The target was an HPt domain-containing protein.

Target sequence: MFSSGSSEVNEDSDPSHPGSVDDSTGLPVVPLAEHPILDLAEFQLLEDQVDNPLIARTFAGDFAKLWVKRYEILATAVERGDVAAALNAVLSLRTSSIMVGGVRLAVLAAQLEERIRKSELREARPLLKEVAECGHLTVQELKDSYVLRND

Starting nanobody, numbered sequentially along its chain: QVQLVESGGGLVQAGGSLRLSCAASGSIMDNGVMGWYRQAPGKERELVAAISLSGVGYYADSVKGRFTISRDNAKNTVYLQMNSLKPEDTAVYYCNFVYLFLPPGGLPAEKYWGKGTPVTVSS

Predicted complex (target, then binder):
Amino acid sequence: MFSSGSSEVNEDSDPSHPGSVDDSTGLPVVPLAEHPILDLAEFQLLEDQVDNPLIARTFAGDFAKLWVKRYEILATAVERGDVAAALNAVLSLRTSSIMVGGVRLAVLAAQLEERIRKSELREARPLLKEVAECGHLTVQELKDSYVLRND
Amino acid sequence: QVQLVESGGGLVQAGGSLRLSCAASGSIMDNGVMGWYRQAPGKERELVAAISLSGVGYYADSVKGRFTISRDNAKNTVYLQMNSLKPEDTAVYYCNFVYLFLPPGGLPAEKYWGKGTPVTVSS
């Protein structure tokens, strides 16, 4: 049984109040556009957990390489109404986005996850376009930053 | 939970080649990175090469162009092909596996180390 590692929303994480923290992402509850595409301070948390920064870079390279395939699995599951497959794919997206510092993508993935859990797949479809665009930008920013830049 | 067994070390002349293997047993998750480290006597352990599940590999500058890391996912095995070996490559080589369970806001990394395989490069 999947437990998202998040508890039910409690008083300290009420999304309707300024300054709240979202339990599913651990990120502040603010408008989507206030989250940066890439938050290098979040990526630094990954760097601090591993013995060498090249290990963290390897995780990020993996994210960038698999992005298109990961998105296509998610989008196909949503399009065909497969709630279980869609949930599996969006949970993987949310967690890997946080890991590499893709904080805006993580918030979008959490919004999509909520729709999928409620079996509201029609309402989930517009979010897929935003996820695709944000994921592309996340990969591009990783490649343009010190994380994956080859110079 | 995960056990790593290195093999392939030994004595080789400068300019020679060796291929190290690291076989992983136990539950391997699909979100991990395998790596090779080395430690020469009196020196700190240093990363040599790392490879992701998807095959993205990275190398320390000192071994670029001479060493190649590769992975056989069906056998849960990682290889380090070491060509053009130099006496300064002499060390104990360790296999390492790192994976992350990522609850929101947390990053508990699990790290596993092999016991090492010695490599001696004679001049």
């Amino acid at each position: 049984m999947f437990s998202s590692g998040s508890s039910e929303v409690n008083e300290d994480s009420d999304p309707s109040h300024p300054g709240s923290v979202d339990d599913s992402t651990g990120l502040p509850v603010v408008p989507l556009a206030e989250h940066p595409i890439l938050d290098l301070a979040e990526f630094q948390l990954l760097e601090d957990q591993v013995d060498n920064p090249l290990i963290a870079r390897t995780f990020a390279g993996d994210f960038a390489k698999l992005w298109v395939k990961r998105y296509e699995i998610l989008a196909t599951a949503v399009e065909r109404g497969d709630v279980a497959a869609a949930l599996n794919a969006v949970l993987s997206l949310r967690t890997s986005s946080i890991m590499v510092g893709g904080v805006r993508l993580a918030v979008l993935a959490a919004q999509l996850e909520e729709r999928i859990r409620k079996s509201e797949l029609r309402e989930a479809r517009p979010l897929l376009k935003e996820v695709a665009e944000c994921g592309h930008l996340t990969v591009q920013e990783l490649k343009d930053s010190y994380v994956l830049r080859n110079d | 939970q995960v056990q790593l067994v290195e093999s392939g070390g030994g004595l080789v002349q400068a300019g020679g080649s060796l291929r190290l293997s690291c076989a992983a047993s136990g539950s391997i998750m699909d979100n991990g990175v395998m790596g090779w480290y080395r430690q020469a006597p009196g020196k700190e352990r240093e990363l040599v090469a790392a490879i992701s599940l998807s095959g993205v590999g990275y190398y320390a500058d000192s071994v670029k162009g001479r060493f190649t890391i590769s992975r056989d996912n069906a056998k849960n095995t990682v290889y380090l092909q070491m060509n053009s070996l130099k006496p300064e490559d002499t060390a104990v080589y360790y296999c390492n596996f790192v994976y992350l369970f990522l609850p929101p806001g947390g990053l508990p990394a699990e790290k596993y180390w092999g016991k090492g395989t010695p490599v001696t490069v004679s001049s």

All structures here were modeled, and every effect on binding is a prediction rather than a measurement.

The first candidate, A109P/K111N, was a much poorer predicted binder than the starting design. In the binder's CDR3, Lys111 had formed a salt bridge with target Asp51, while Ala109 only grazed target Gln49. Asparagine lacks the charge for that bridge, and proline restricts the backbone. Either might have mattered, but the candidate could not be placed reliably on the target.

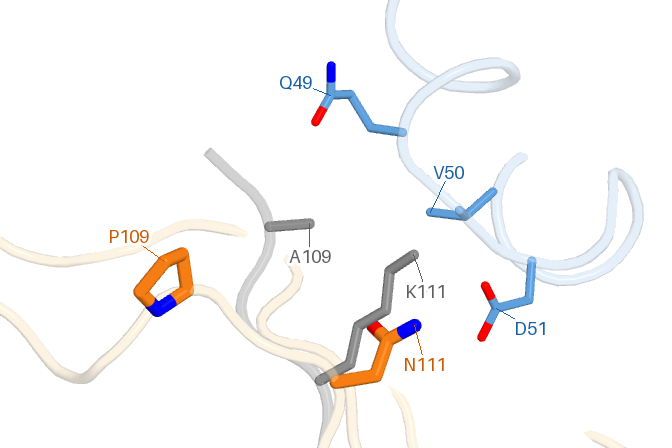
A109P/K111N overlaid on the parent's pose near target Gln49 and Asp51, with old side chains gray, new ones orange and target residues blue. In every panel, a dashed line is a polar contact in that particular model; some don't hold up in repeat predictions, and the text doesn't count them.

Y58N/L107P made predicted binding much stronger. In CDR2, Tyr58 had rested against target Arg57 and Thr58; the smaller asparagine hydrogen-bonded to both and still packed against the arginine. In CDR3, Leu107 had skimmed target Gln49, and its proline replacement made no consistent contact. The new hydrogen bonds plausibly outweighed some packing lost at binder Leu102 and Lys111, although proline may also have helped shape the loop. This candidate became the parent.

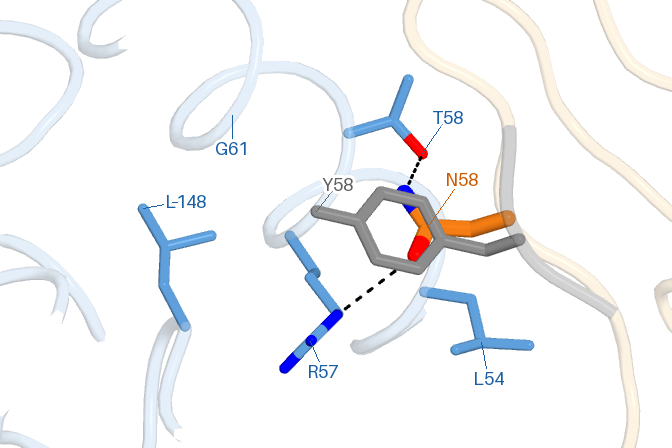
Y58N beside target Arg57 and Thr58.

With A50Q/P104A, predicted binding was much weaker. Binder Ala50 in CDR2 had sat against target Thr58, and Pro104 in CDR3 against target Asp23, Ser24 and Thr25. Glutamine introduced a longer, polar side chain, while alanine removed a ring that constrained the loop. No dependable binding arrangement emerged, leaving the cause unresolved.

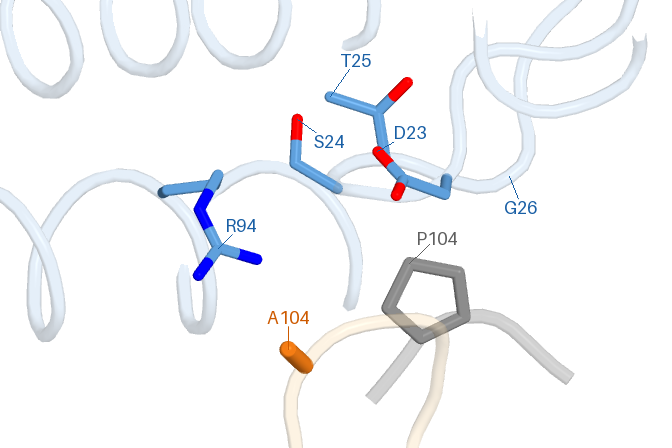
P104A overlaid on the parent's pose near target Asp23, Ser24 and Thr25.

M29S/P108R was a much better predicted binder and replaced the parent. Position 29 in CDR1 had no lasting target contact with either residue, and position 108 in CDR3 only brushed target Gln49 before and after. Nearby, binder Leu102 traded target Met99 for Thr95 and Ile98, and the backbone of binder Ala109 gained a hydrogen bond to Gln49. Removing a proline may have let CDR3 settle differently, but the substituted side chains' own contacts did not explain the gain.

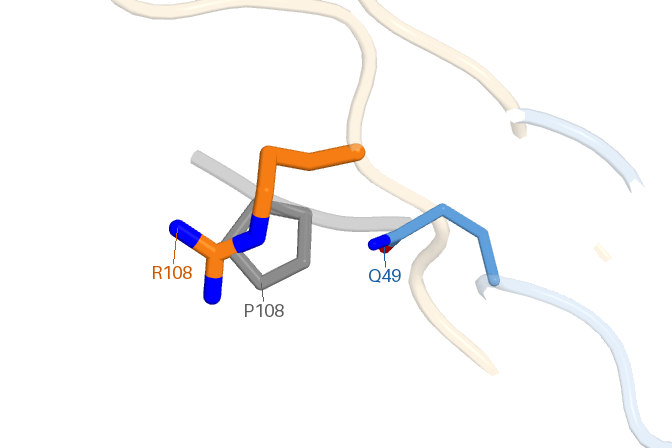
P108R near target Gln49.

L102I/R108G, both in CDR3, gave weaker predicted binding. Isoleucine kept the leucine's packing against target Thr95 and Ile98 and added Met99. Glycine, like the arginine before it, hardly met target Gln49, but the neighboring Ala109 lost its backbone hydrogen bond to that residue. A more flexible loop or an awkward fit of the β-branched isoleucine could have been responsible.

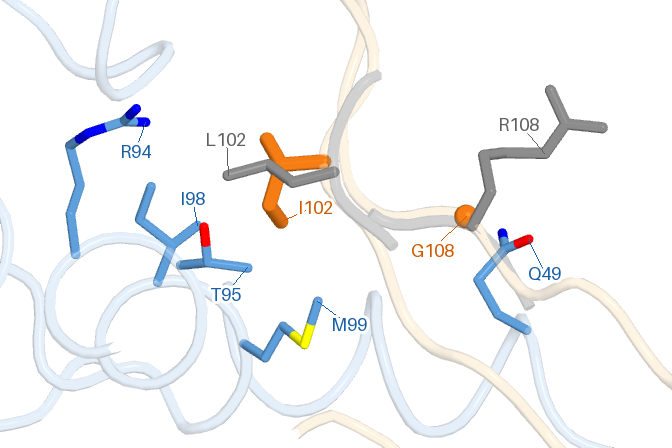
L102I/R108G with target Gln49, Thr95, Ile98 and Met99.

Predicted binding was stronger with L53R/G55S, which became the new parent. Both CDR2 positions stayed peripheral, with 53 grazing target Asp62 and 55 grazing target Lys65. Arginine might complement the nearby aspartate, though no salt bridge appeared. Elsewhere, binder Ala50, Leu102 and Pro107 gained packing against target Thr58, Met99 and Leu46, respectively, while binder Val98 and Leu100 lost some and Ala109 lost its hydrogen bond. These mixed changes offered no clear explanation.

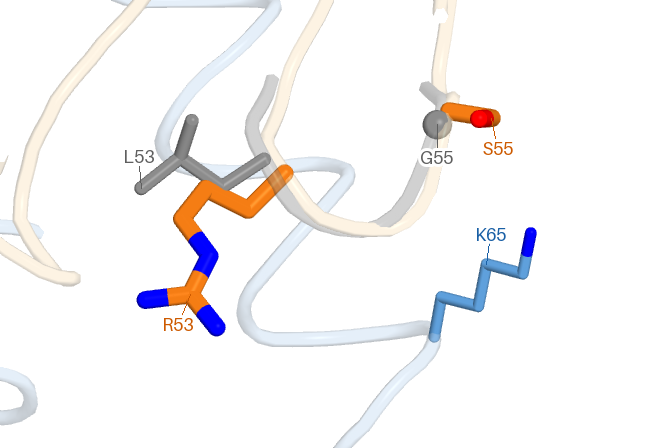
L53R/G55S near target Lys65.

The candidate A50Y/P107H was a far poorer predicted binder. In the parent, Pro107 now lay against a hydrophobic patch of target Leu45, Leu46 and Met99. Histidine hydrogen-bonded to the Leu46 backbone but packed only on that residue. Tyrosine at binder position 50 contacted target Ile55 instead of Thr58, and binder Val33 lost its own contact with Ile55. The larger rings may have disturbed a close fit, despite contacts gained elsewhere in CDR3.

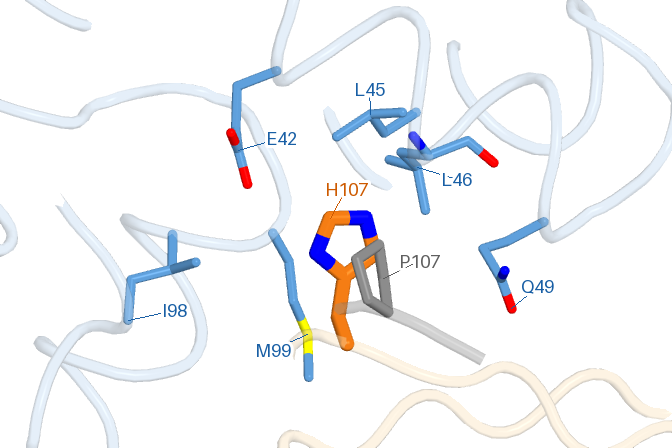
P107H among target Leu45, Leu46 and Met99.

S52R/Y59R weakened predicted binding. Binder Ser52 in CDR2 had hydrogen-bonded to target Asp62. Arginine might seem a natural partner for that acid, but the nanobody adopted a different pose, with Arg52 packing on target Leu54, hydrogen-bonding to Thr58 and forming a salt bridge with Asp151. Binder position 59 scarcely reached Leu54 in either form. The Asp62 site probably suited a short hydrogen-bond donor better than a long one.

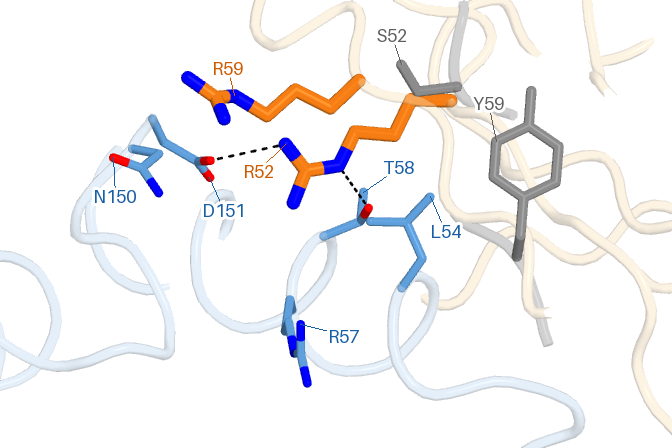
S52R/Y59R with the parent overlaid on the candidate's pose, near target Leu54, Thr58 and Asp151.

For V33E/L102G, predicted binding was far weaker. Binder Val33 in CDR1 had packed against target Ile55, Thr58 and Phe59. Glutamate retained these neighbors and hydrogen-bonded to the Phe59 backbone, but put a charge in largely nonpolar surroundings, a likely desolvation cost. Glycine at 102 gave up nearly all of the leucine's contact with target Thr95, Ile98 and Met99. Binder Asn58 also lost its hold on target Arg57, so several causes were plausible.

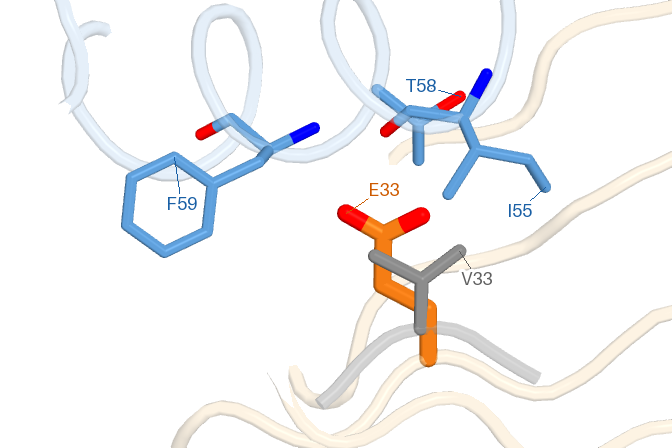
V33E against target Ile55, Thr58 and Phe59.

P107G/R108K produced a poorer predicted binder. Glycine made a backbone hydrogen bond to target Gln49 but surrendered the proline's packing on Leu45, Leu46 and Met99, and packing shifted at binder Leu100 and Leu102. Lysine preserved the charge at 108 and remained at the margin of the interface. Loss of the proline's nonpolar surface and rigidity seemed the likelier cause.

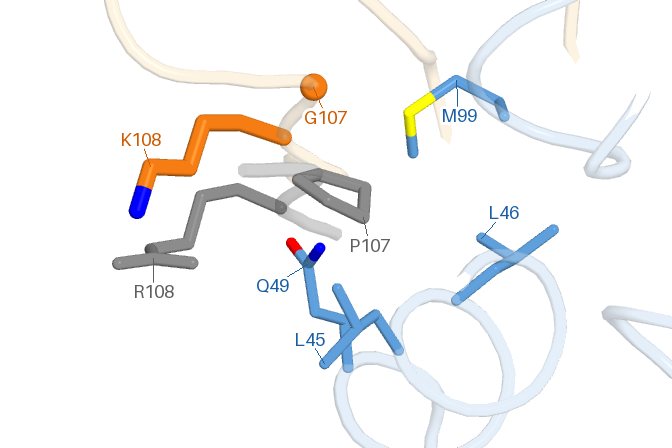
P107G/R108K near target Leu45, Leu46, Gln49 and Met99.

Predicted binding was much weaker after S54I/L102V. Binder Ser54 in CDR2 had hydrogen-bonded through its backbone to target Asp62 and Lys65, and through its hydroxyl to Asp62. Isoleucine packed against both and against Leu66, but made none of those bonds. Valine at 102 kept the leucine's target partners, Thr95, Ile98 and Met99. Placing a bulky hydrocarbon between charged residues was probably costly, though the shorter valine could also have contributed.

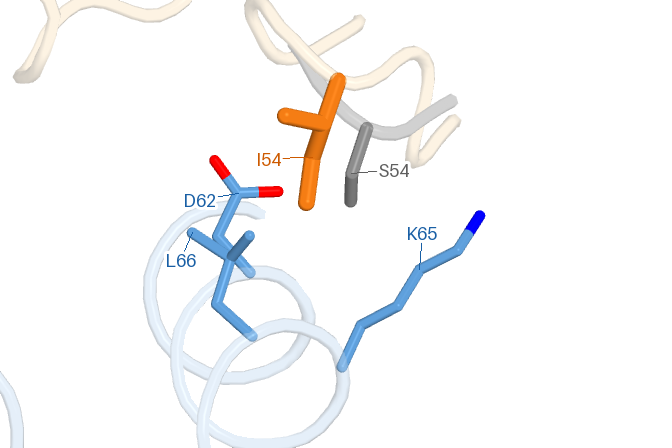
S54I beside target Asp62, Lys65 and Leu66.

V56N/A109H was likewise a much poorer predicted binder. Binder Val56 in CDR2 had covered target Gly61 and Lys65, whereas asparagine made only glancing contact with the lysine. A glycine leaves a shallow spot on a helix that a compact nonpolar group can fill, which may explain a preference for valine. Histidine at 109 kept the alanine's packing on target Gln49 and hydrogen-bonded to its backbone, but binder Lys111 lost its bond to that same backbone.

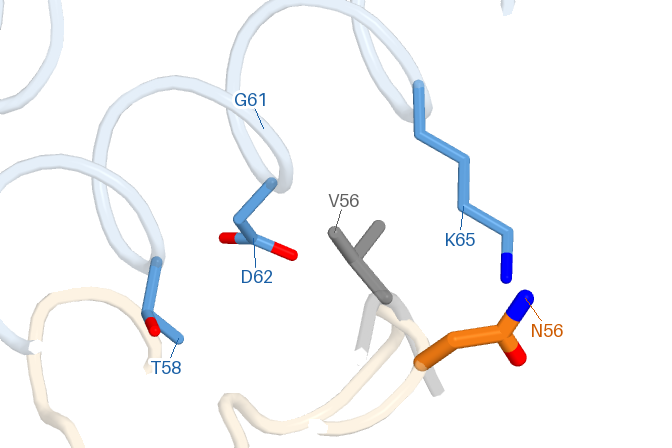
V56N near target Gly61 and Lys65.

Under V56T/R108E, predicted binding was weaker. Threonine resembles valine in shape, yet it too lost the packing on target Gly61 and Lys65, suggesting that nonpolar character mattered at binder position 56. Glutamate at 108 only skimmed target Gln49, as arginine had, although reversing the charge on a loop facing an acidic target could have added a penalty.

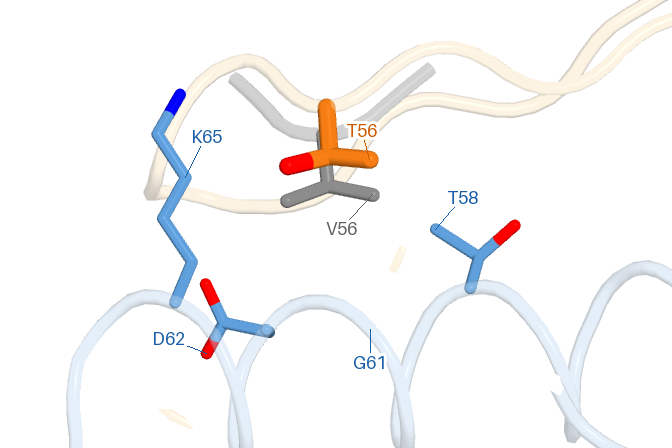
V56T near target Gly61 and Lys65.

S54T/R108P made a far poorer predicted binder. Threonine preserved the serine's hydrogen bonds to target Asp62 and Lys65, and the restored proline stayed marginal to target Gln49. Elsewhere, binder Leu102 exchanged target Thr95 for Gln49, binder Leu100 lost Leu46, and binder Val33 lost Phe59. This suggested that proline reshaped CDR3, consistent with the gain when M29S/P108R removed it, although crowding by the threonine's extra methyl could not be excluded.

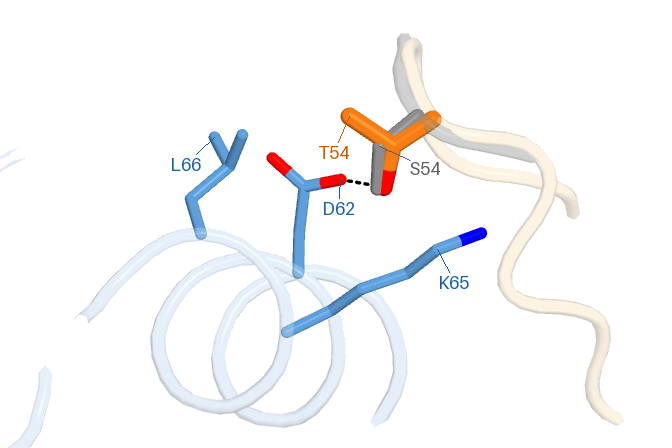
S54T beside target Asp62, Lys65 and Leu66.

Predicted binding was weaker for S55R/L100G. Binder Leu100 in CDR3 had packed against target Leu46 and Phe59, and glycine left only faint contacts in that region. Arginine at 55, like serine, merely brushed target Lys65, though it brought a like charge nearby. Uncovering the hydrophobic pair was the more direct explanation.

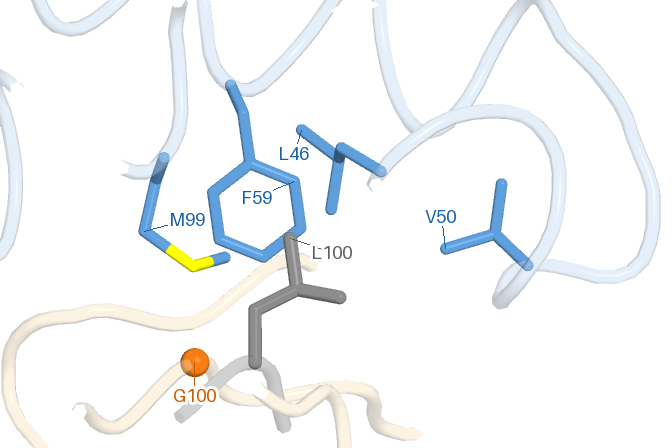
L100G near target Leu46, Phe59 and Met99.

The V56R/P107W candidate was a much poorer predicted binder. Arginine abandoned the valine's site on target Gly61 and Lys65 for a salt bridge with Asp151. Tryptophan kept the proline's target partners, Leu45, Leu46 and Met99, and added Gln49, but binder Leu102 lost target Ile98 and Met99. The large indole may have displaced that neighboring packing, and the new salt bridge apparently did not compensate.

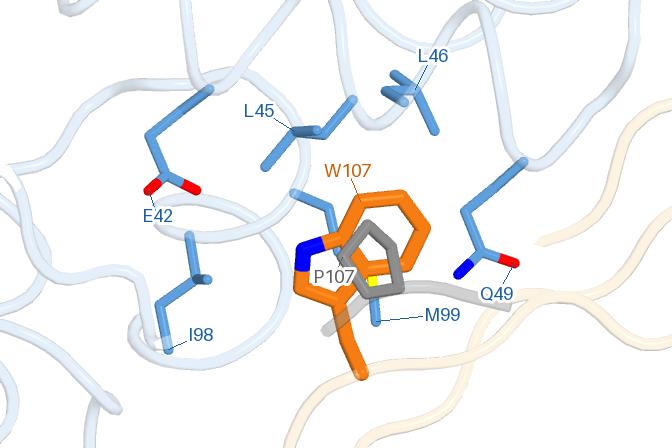
P107W among target Leu45, Leu46, Gln49 and Met99.

A50L/Y59I left predicted binding about the same, and the parent was retained. Leucine extended the alanine's contact with target Thr58 to Leu54 and Ile55, while isoleucine at binder position 59 lost the tyrosine's slight touch on Leu54. However, framework Leu47 lost target Ile55, and binder Asn58 lost its hydrogen bond and packing with target Arg57. Gains and losses may have canceled, but position 50 could evidently accommodate more than a methyl group.

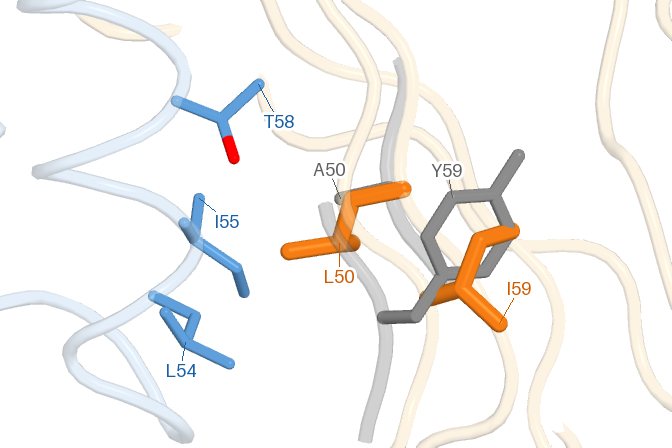
A50L/Y59I near target Leu54, Ile55 and Thr58.

The best design overall carried Y58N/L107P, M29S/P108R and L53R/G55S. It had a confidently modeled interface and was a much better predicted binder than the starting nanobody.

Final sequence: QVQLVESGGGLVQAGGSLRLSCAASGSISDNGVMGWYRQAPGKERELVAAISRSSVGNYADSVKGRFTISRDNAKNTVYLQMNSLKPEDTAVYYCNFVYLFLPPGGPRAEKYWGKGTPVTVSS

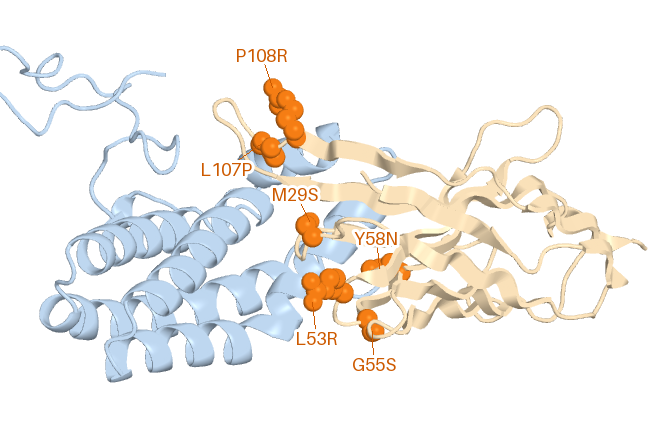
The whole final complex, with the target pale blue, the binder pale orange and side chains that differ from the start as orange spheres.

Because substitutions came in pairs, preferences at single positions remained inferences. The predictions favored nonpolar side chains of moderate size over the target's hydrophobic helical surface: binder Val33 on Ile55 and Phe59, Leu47 on Leu54 and Ile55, Leu100 on Leu46 and Phe59, Leu102 on Thr95, Ile98 and Met99, and Pro107 on Leu45, Leu46 and Met99. Binder Val56 suited the spot over target Gly61, and position 50 tolerated alanine or leucine.

At polar sites, they favored binder Ser52 and Ser54 at target Asp62, binder Asn58 at target Arg57 and Thr58, and binder Lys111 at target Asp51. Arginine was preferred at binder position 108 despite little direct contact. The changes to avoid, by these predictions, were a charge at binder position 33, polar residues at 56, bulk at 52 or 54, glycine in place of CDR3 packing residues, aromatic rings at 50 or 107, and proline at 108. A new hydrogen bond or salt bridge seldom improved predicted binding when it came at the expense of close nonpolar packing.